An antibody Fv against a KTSC domain-containing protein

The Fv covered a surface of the KTSC domain-containing protein that ran from glycine-containing loops onto a helical face bearing a histidine, a tyrosine and exposed arginines.

Target: MERTAVRSSHVRSVGYAGGILEVEFHNGSVYQYRGVPVHVYTRLVSAPSKGTYLDRAVKGIYAYSRVR

Starting Fv: VH: EVQLQQSGAELVKAGASVKLSCPASGLTFTNSDSHWVKQRPEQGLEWIGRINPNFGQKKFDPKFQGKATITADTSSNTAYLQLSSLTSEDTAVYYCARDSSVGMGYWGQGTTLTVSS VL: DIQMTQSSSSFSVSLGDRVTITCKATEDLALFDAWYQQKPGSAPRLLISGTNKLATGVPSRFSGSGSGKDYTLSITSLQTEDVATYYCQQDHLGLATFGGGTKLEIK

Folding the sequences together gives this model.
């Protein structure tokens, strides 16, 4: 999945395709979250704190897999 | 052009159940959650819940757990709201909405539900 | 869960006025989700996405601002078609929450 780099202390890059949100963290891990609405991706990219938004709107809500 | 063509008005007895439908056209099913929103006469909007039609994930406002069931049929691009054990408190207009990339960007015209004794 | 409070349920306004509608969340928001406009007899319409991004076709006299718990919608030079009810909304932990609404009425 193609990802876009972002400014964040925890998140290196994010990508979105086909209802799947992919997040690369600075520690090198990559997670895919499934069934994520496209507007959640839009909000994440524009959020002042991407780590905070991810914790509040993505983690623990959508099923996920670690893919790296 | 996206259109949400909600089912027509319903008059239903208290204690019964009802199932409202919201077929959509002009919208691909991917990345677009279906939402249901309640509006009682002269009151504000109450979000009921959402479903991701491709992945089947659902979320409900706690006030509607046990009252509302949301389903989707991907083959017909239709979302459904089922309400159980109807009371006069369920008399309202029910809107369906679909996500765009910027929020709930597509709305149906609403279905009026009247619950009679 | 997060509650959204709109402090005024209605405003009496005049054409040409500057109107400011406020919305307060019970907790700090990572990002405010949206403002919706609803005219009598019609479905709601997405007006502002996020804190300040106008939806397609929304006139520039509308603007949004805010941070933390406090958010505002402003209308400059109010026009007849702006007579409506305005709802703030946030999406937190997968739950969407609307404010109680603020109705604009012409004097």
């Amino acid at each position: 999945m193609e990802r876009t780099a972002v400014r964040s202390s925890h998140v290196r890059s994010v990508g979105y395709a086909g209802g799947i949100l992919e997040v690369e963290f600075h520690n090198g891990s990559v997670y895919q979250y499934r069934g994520v609405p496209v507007h959640v991706y839009t909000r994440l990219v524009s959020a002042p704190s991407k780590g905070t938004y991810l914790d509040r709107a993505v983690k623990g809500i959508y099923a996920y897999s670690r893919v790296r | 052009e996206v259109q949400l063509q909600q089912s027509g008005a319903e008059l239903v007895k208290a204690g019964a159940s009802v199932k409202l439908s919201c077929p959509a056209s002009g919208l691909t099913f991917t990345n677009s959650d279906s939402h249901w929103v309640k509006q009682r006469p002269e009151q504000g909007l109450e979000w009921i819940g959402r479903i991701n039609p491709n992945f089947g994930q659902k979320k409900f406002d706690p006030k509607f757990q046990g009252k509302a069931t949301i389903t989707a049929d991907t083959s017909s691009n239709t979302a459904y709201l089922q309400l159980s054990s109807l009371t006069s408190e369920d008399t309202a207009v029910y809107y369906c909405a679909r996500d765009s990339s910027v929020g709930m960007g597509y709305w149906g015209q609403g279905t009026t539900l009247t619950v009679s004794s | 869960d997060i509650q959204m409070t709109q402090s005024s349920s209605s405003f009496s306004v005049s054409l040409g006025d500057r109107v400011t509608i406020t919305c307060k969340a019970t907790e700090d928001l990572a990002l405010f989700d949206a403002w919706y406009q609803q005219k009598p007899g019609s479905a709601p319409r997405l007006l502002i996405s996020g804190t300040n991004k106008l939806a397609t076709g929304v006139p520039s006299r509308f603007s949004g601002s805010g941070s933390g718990k406090d958010y505002t919608l402003s209308i400059t030079s109010l026009q007849t078609e702006d007579v409506a009810t305005y709802y703030c909304q946030q999406d937190h932990l997968g739950l969407a929450t609307f404010g109680g609404g603020t109705k604009l009425e012409i004097k």

Numbering is sequential along each chain; binder residues are marked VH or VL, and unmarked residues belong to the target. All structures and binding effects here came from computed models of the interface, and none was measured.

At the start, VH F55 lay across G19, I20, R34 and G35, while CDR-H3 hydrogen-bonded to H39, T42 and R43. The VL loops covered H39, R43, Y53, R56 and I61. Each variant was compared with its parent, the best design up to that point.

1. Once VH S100->N and VL F32->D were in the sequence, predicted affinity was higher. In CDR-L1, VL F32 had only grazed R43, whereas the aspartate formed a salt bridge with it and both hydrogen-bonded to and rested against Y53. VL D28 also gained a salt bridge to R56, although VH lost contacts at G35, P37 and H39. VH position 100, in CDR-H3, stayed peripheral. Placing an acid beside an arginine is the likelier explanation, but the swaps were not separated. Both were carried forward.

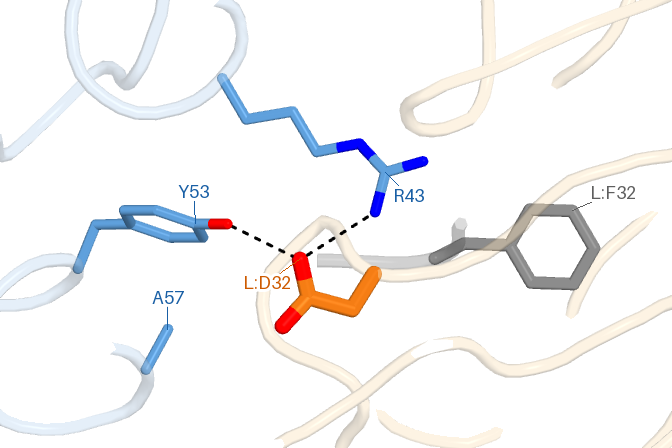
VL F32->D beside target R43, Y53 and A57, with the old binder laid onto the new pose; the old side chain is gray, the new one orange and the target blue. These views use one predicted model apiece and draw its polar contacts as dashes; the description keeps to bonds found in a majority of the models.

2. Per the model, VH R50->F with VL D32->V probably lowered affinity sharply. No reliable complex emerged, and the parent stood. VH R50 in CDR-H2 had rested on P37, and valine could reproduce neither the salt bridge nor the hydrogen bond of VL D32. Either swap could have been responsible.

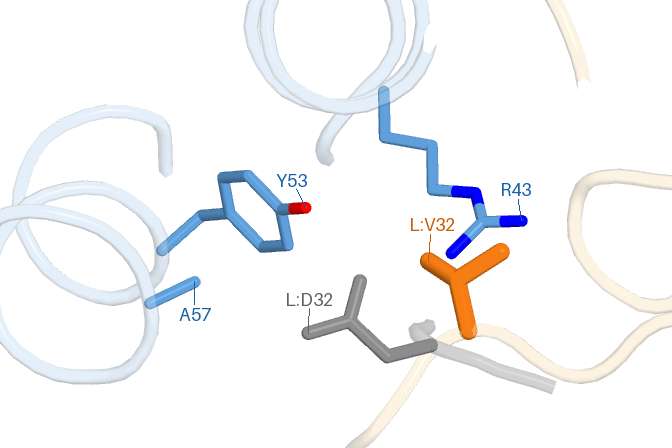
VL D32->V laid onto the parent's pose, with target R43, Y53 and A57.

3. VH D33->N, in CDR-H1, was predicted to be strongly unfavorable and was dropped. The aspartate had merely brushed P37, yet the asparagine variant could not be placed with confidence. So faint a contact does not explain the result; the charge may have mattered within the antibody itself.

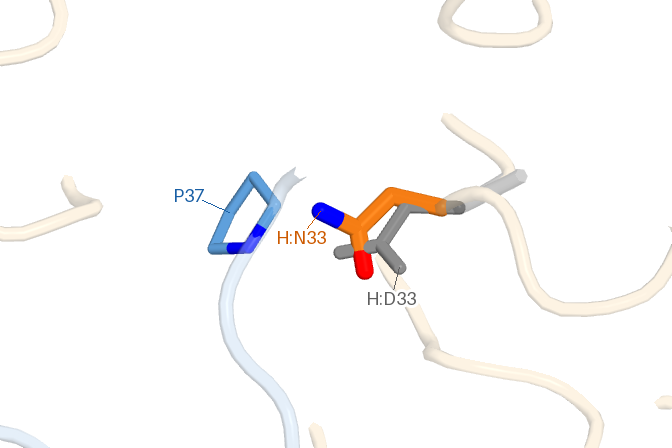
VH D33->N laid onto the parent's pose, with target P37.

4. Bearing VL A30->E, the binder was expected to hold the target less strongly. The CDR-L1 alanine had sat against R56; glutamate kept that contact, reached Y53 and added a salt bridge to R56. However, VL L31 shifted from Y53 to R43, VL S49 lost its hydrogen bond to R43, and VL L93 left A57. The new charge pair apparently did not repay the rearrangement, so alanine stayed.

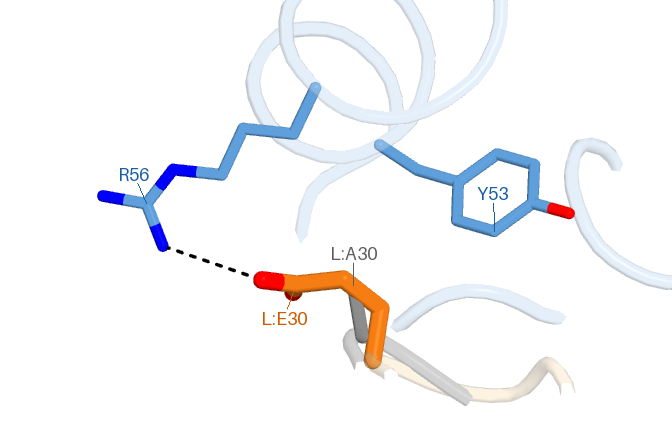
VL A30->E with target Y53 and R56.

5. Introducing VL D28->E lowered predicted binding. Aspartate, in CDR-L1, had lain against R56 and formed a salt bridge with it, while glutamate offered only a hydrogen bond from its backbone. VL L31 and VL D32 also lost their packing against Y53. With the charge unchanged, the extra methylene presumably spoiled the geometry. The swap was not kept.

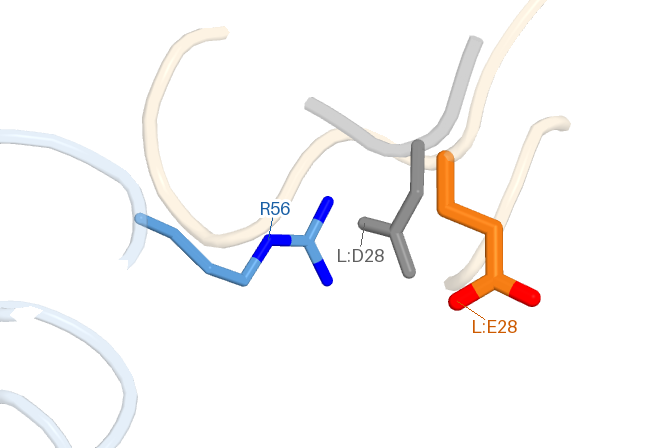
VL D28->E with target R56.

6. With VL D32->V and VL G94->D included, the binder was predicted to fall far behind the parent, and its pose was uncertain. Valine again removed the polar links to R43 and Y53, while aspartate replaced a CDR-L3 glycine at the fringe of Y62. Glycine permits backbone shapes that other residues resist, so both swaps were plausible culprits. Neither was kept.

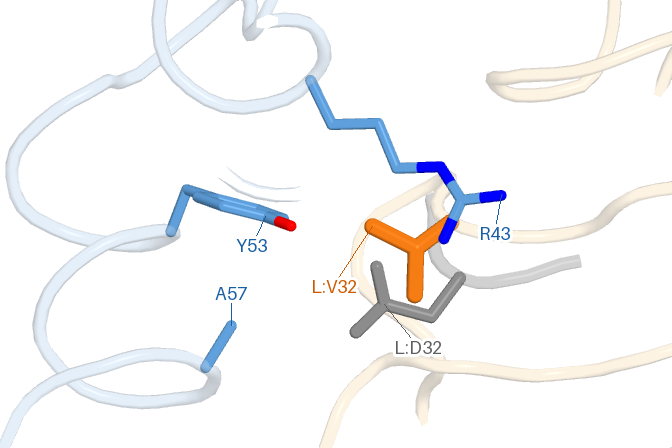
VL D32->V with target R43, Y53 and A57.

7. Once VH R50->F and VH N54->Q were both in CDR-H2, computed affinity was much lower. Phenylalanine did not maintain the arginine's contact with P37, and glutamine only skimmed G18, whose backbone the shorter asparagine had hydrogen-bonded. VL contacts with R56 and A57 were lost too. The pair seemed to loosen the fit well beyond its own loop, and the parent remained.

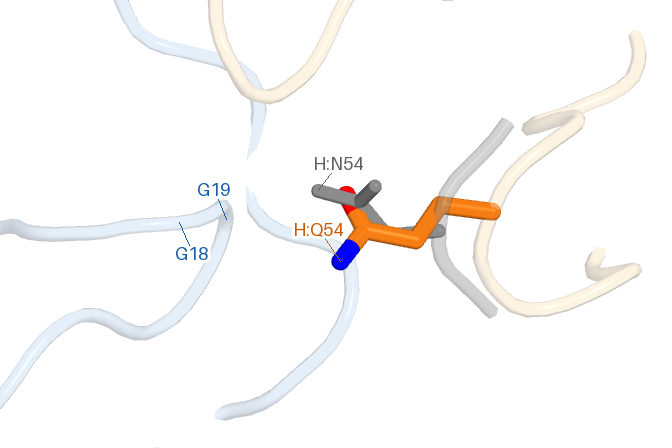
VH N54->Q with target G18 and G19.

8. According to the model, VH G103->F probably cost a great deal of affinity, and it was discarded. This CDR-H3 glycine had been in marginal contact with H39, and the variant had no dependable pose. A ring may not have fitted there, or the loop may have needed glycine's flexibility.

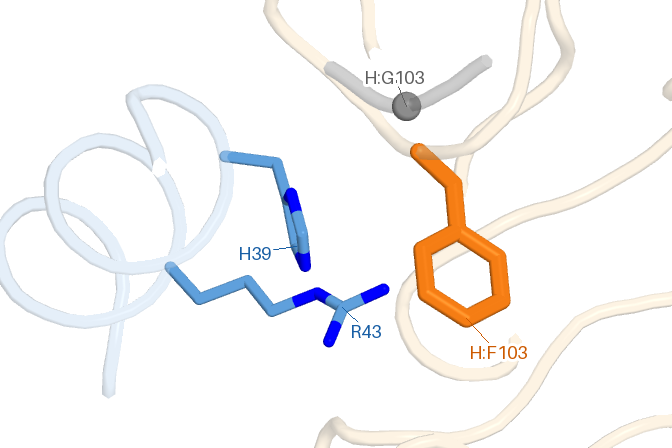
VH G103->F with target H39 and R43.

9. The pairing of VL D28->Q and VL H92->Y was computed to be highly unfavorable. Glutamine removed the charge that had paired with R56, and tyrosine enlarged a CDR-L3 side chain resting on A57. Without a trustworthy complex, the loss of charge could not be told apart from crowding. Both were set aside.

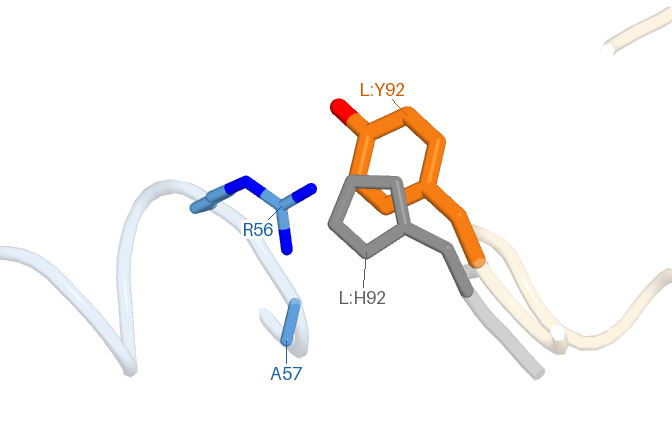
VL H92->Y with target R56 and A57.

10. Bearing VH F55->L and VL D28->E, the Fv was predicted to bind far less strongly, with no convincing pose. The VH F55 ring had covered G19, I20, R34 and G35, where exposed glycine backbone should suit a flat side chain better than a branched one. Since VL D28->E alone had done less harm, the leucine probably added to the loss. The parent was retained.

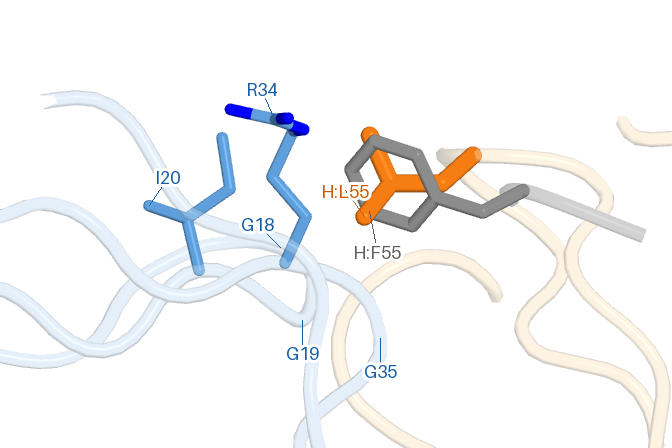
VH F55->L with target G18, G19, I20, R34 and G35.

11. Introducing VL S49->R and VL G94->D reduced modelled binding steeply and left the pose unresolved. The framework serine had hydrogen-bonded to R43, so arginine risked bringing bulk and like charge against it. The CDR-L3 aspartate near Y62 had also featured in variant 6, however, and blame could not be assigned. Neither swap went forward.

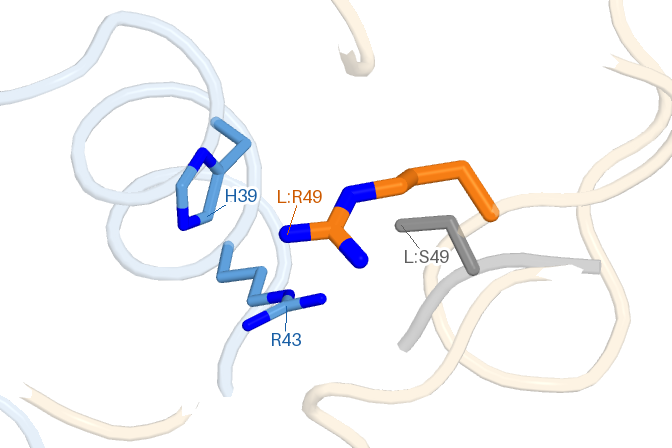
VL S49->R with target H39 and R43.

12. With VL L93->R included, the binder was expected to outbind the parent. The CDR-L3 leucine had lain against A57 and I61. Arginine gave up A57 but kept I61 and hydrogen-bonded to the R56 backbone, while VL H92 settled against R56. Its long aliphatic stem and polar tip probably suited a spot offering both a hydrophobic side chain and exposed backbone. This variant became the parent.

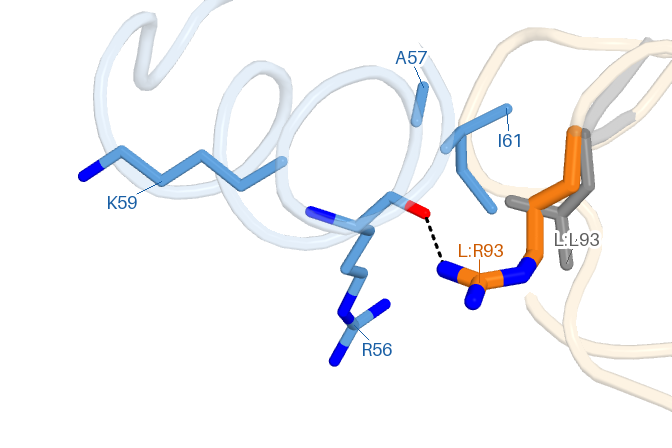
VL L93->R with target R56, A57, K59 and I61.

13. Once VH R50->K and VH S101->K were in place, predicted affinity was essentially unchanged. VH K50 kept the positive charge but had only a light contact with P37. In CDR-H3, VH K101 hydrogen-bonded to T42 through its backbone just as serine had, which may explain why the longer side chain was tolerated. The parent was kept.

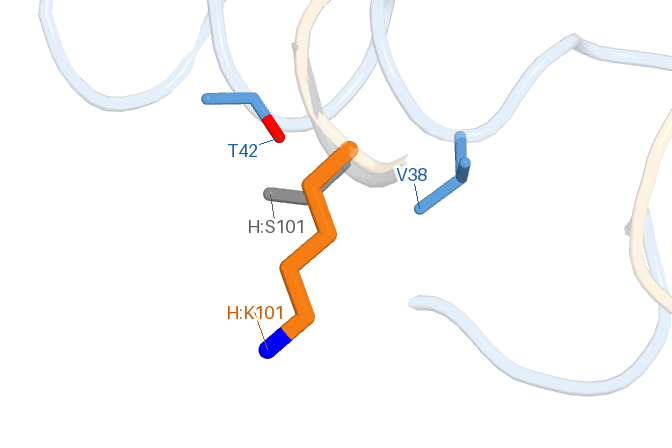
VH S101->K with target V38 and T42.

14. In the model, VH Q57->I with VL D32->L probably made little difference to affinity, and the pair was not adopted. VH position 57, in CDR-H2, stayed at the edge of R34 and G35. Leucine lost the aspartate's hold on R43 and Y53, and the salt bridges of VL D28 and VL D91 went too. Meanwhile VH D33 gained P37, VH N54 met G19 and VH D99 hydrogen-bonded to H39. These VH gains may have compensated, so VL D32 was evidently not indispensable.

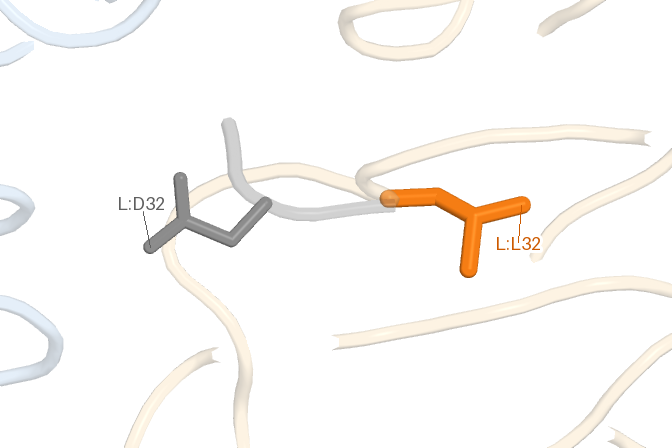
VL D32->L, with the old binder laid onto the new pose and no target residue close enough to draw.

15. VH G103->K was predicted to be very unfavorable, yielded no credible pose and was rejected. Lysine would have put a positive charge near H39 and R43. Yet neutral phenylalanine had fared similarly, so lack of room or a backbone preference for glycine better fitted both results.

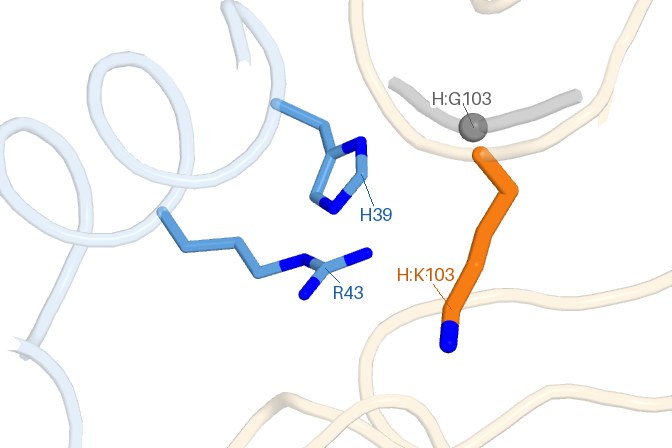
VH G103->K with target H39 and R43.

16. Bearing VH R50->T and VL D91->Y, the binder had about the same computed strength as the parent, which stayed. Threonine lost contact with P37. In CDR-L3, VL D91 had hydrogen-bonded to H39 and paired with R43; tyrosine instead lay against P37 and H39, bonding to H39 through its backbone. VL D32 also traded its R43 salt bridge for a hydrogen bond to H39. Aromatic packing may have offset the lost charge pairs.

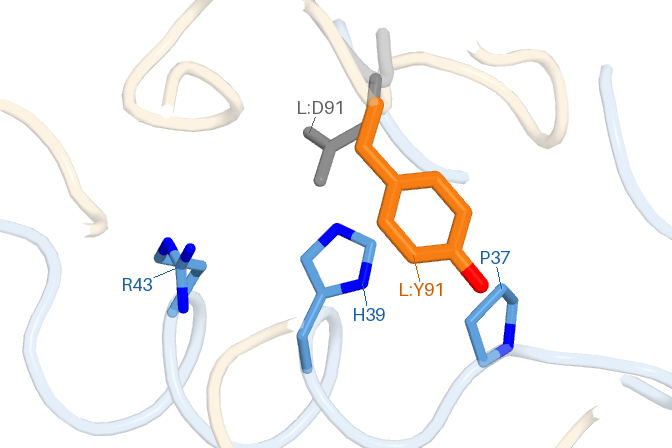
VL D91->Y with target P37, H39 and R43.

17. Introducing VH S101->P and VL D32->L left predicted binding roughly intact, and the parent again stood. Proline preserved the backbone hydrogen bond to T42, consistent with the carbonyl being the partner. As in variant 14, leucine disengaged and the VL salt bridges lapsed, while VH picked up P37 and H39. VH K59 also hydrogen-bonded to the I61 backbone. Again, the gains seemed to balance the losses.

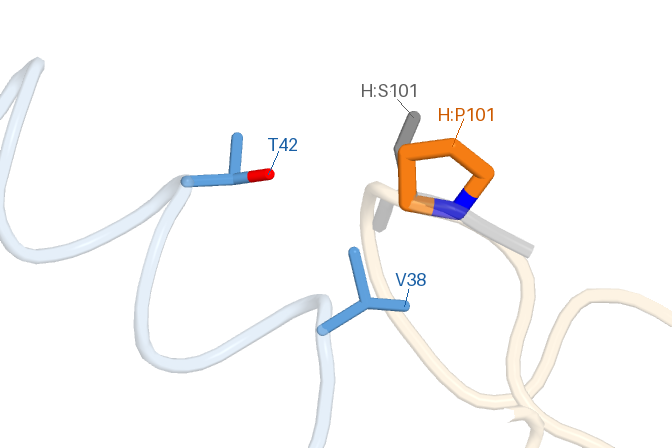
VH S101->P with target V38 and T42.

18. With VH S32->Y included, the binder was predicted to outperform the parent. The CDR-H1 serine had made no consistent contact, but tyrosine reached V38. VH D33 regained P37, and VH D99 pressed against V38 and hydrogen-bonded to the H39 backbone, though VL S49 lost its bond to R43. The ring probably helped by covering hydrophobic surface while the VL salt bridges stayed in place. The swap was kept.

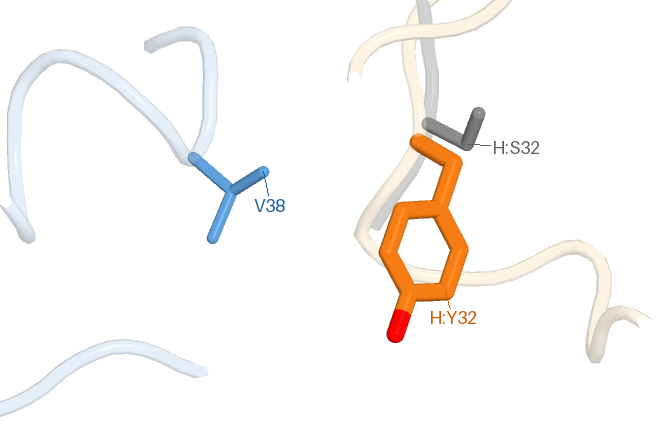
VH S32->Y with target V38.

The best design overall was variant 18, carrying VH S32->Y, VH S100->N, VL F32->D and VL L93->R. Its interface was modelled with confidence, and its predicted binding was far better than that of the starting Fv.

Final Fv: VH: EVQLQQSGAELVKAGASVKLSCPASGLTFTNYDSHWVKQRPEQGLEWIGRINPNFGQKKFDPKFQGKATITADTSSNTAYLQLSSLTSEDTAVYYCARDNSVGMGYWGQGTTLTVSS VL: DIQMTQSSSSFSVSLGDRVTITCKATEDLALDDAWYQQKPGSAPRLLISGTNKLATGVPSRFSGSGSGKDYTLSITSLQTEDVATYYCQQDHRGLATFGGGTKLEIK

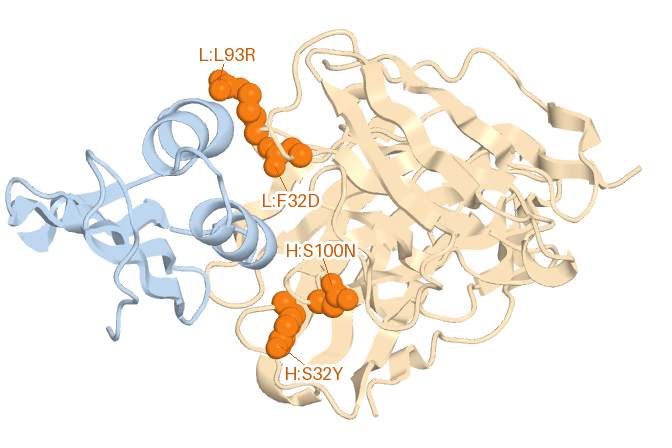
The final complex, with the target pale blue, the binder pale orange and the side chains that differ from the start as orange spheres.

For this target, the predictions favored aromatic cover on the VH side and short acids on the VL side. VH F55 covered the patch around G19 and G35, and VH Y32 covered V38, beside VH D99 at H39. Aspartates at VL 28, 32 and 91 met R56 and R43, although leucine at VL 32 and tyrosine at VL 91 were tolerated in paired swaps that gained other contacts. Arginine at VL 93 suited I61 and the R56 backbone. VH 101 bonded through its backbone and accepted quite different side chains.

The predictions also favored keeping glycine at VH 103 and aspartate at VH 33, and avoiding glutamate at VL 28 or VL 30, even where it added a salt bridge. VH R50->F, VL D32->V and VL G94->D each appeared repeatedly in poorly ranked variants, but always with another swap, so the case against them was less certain.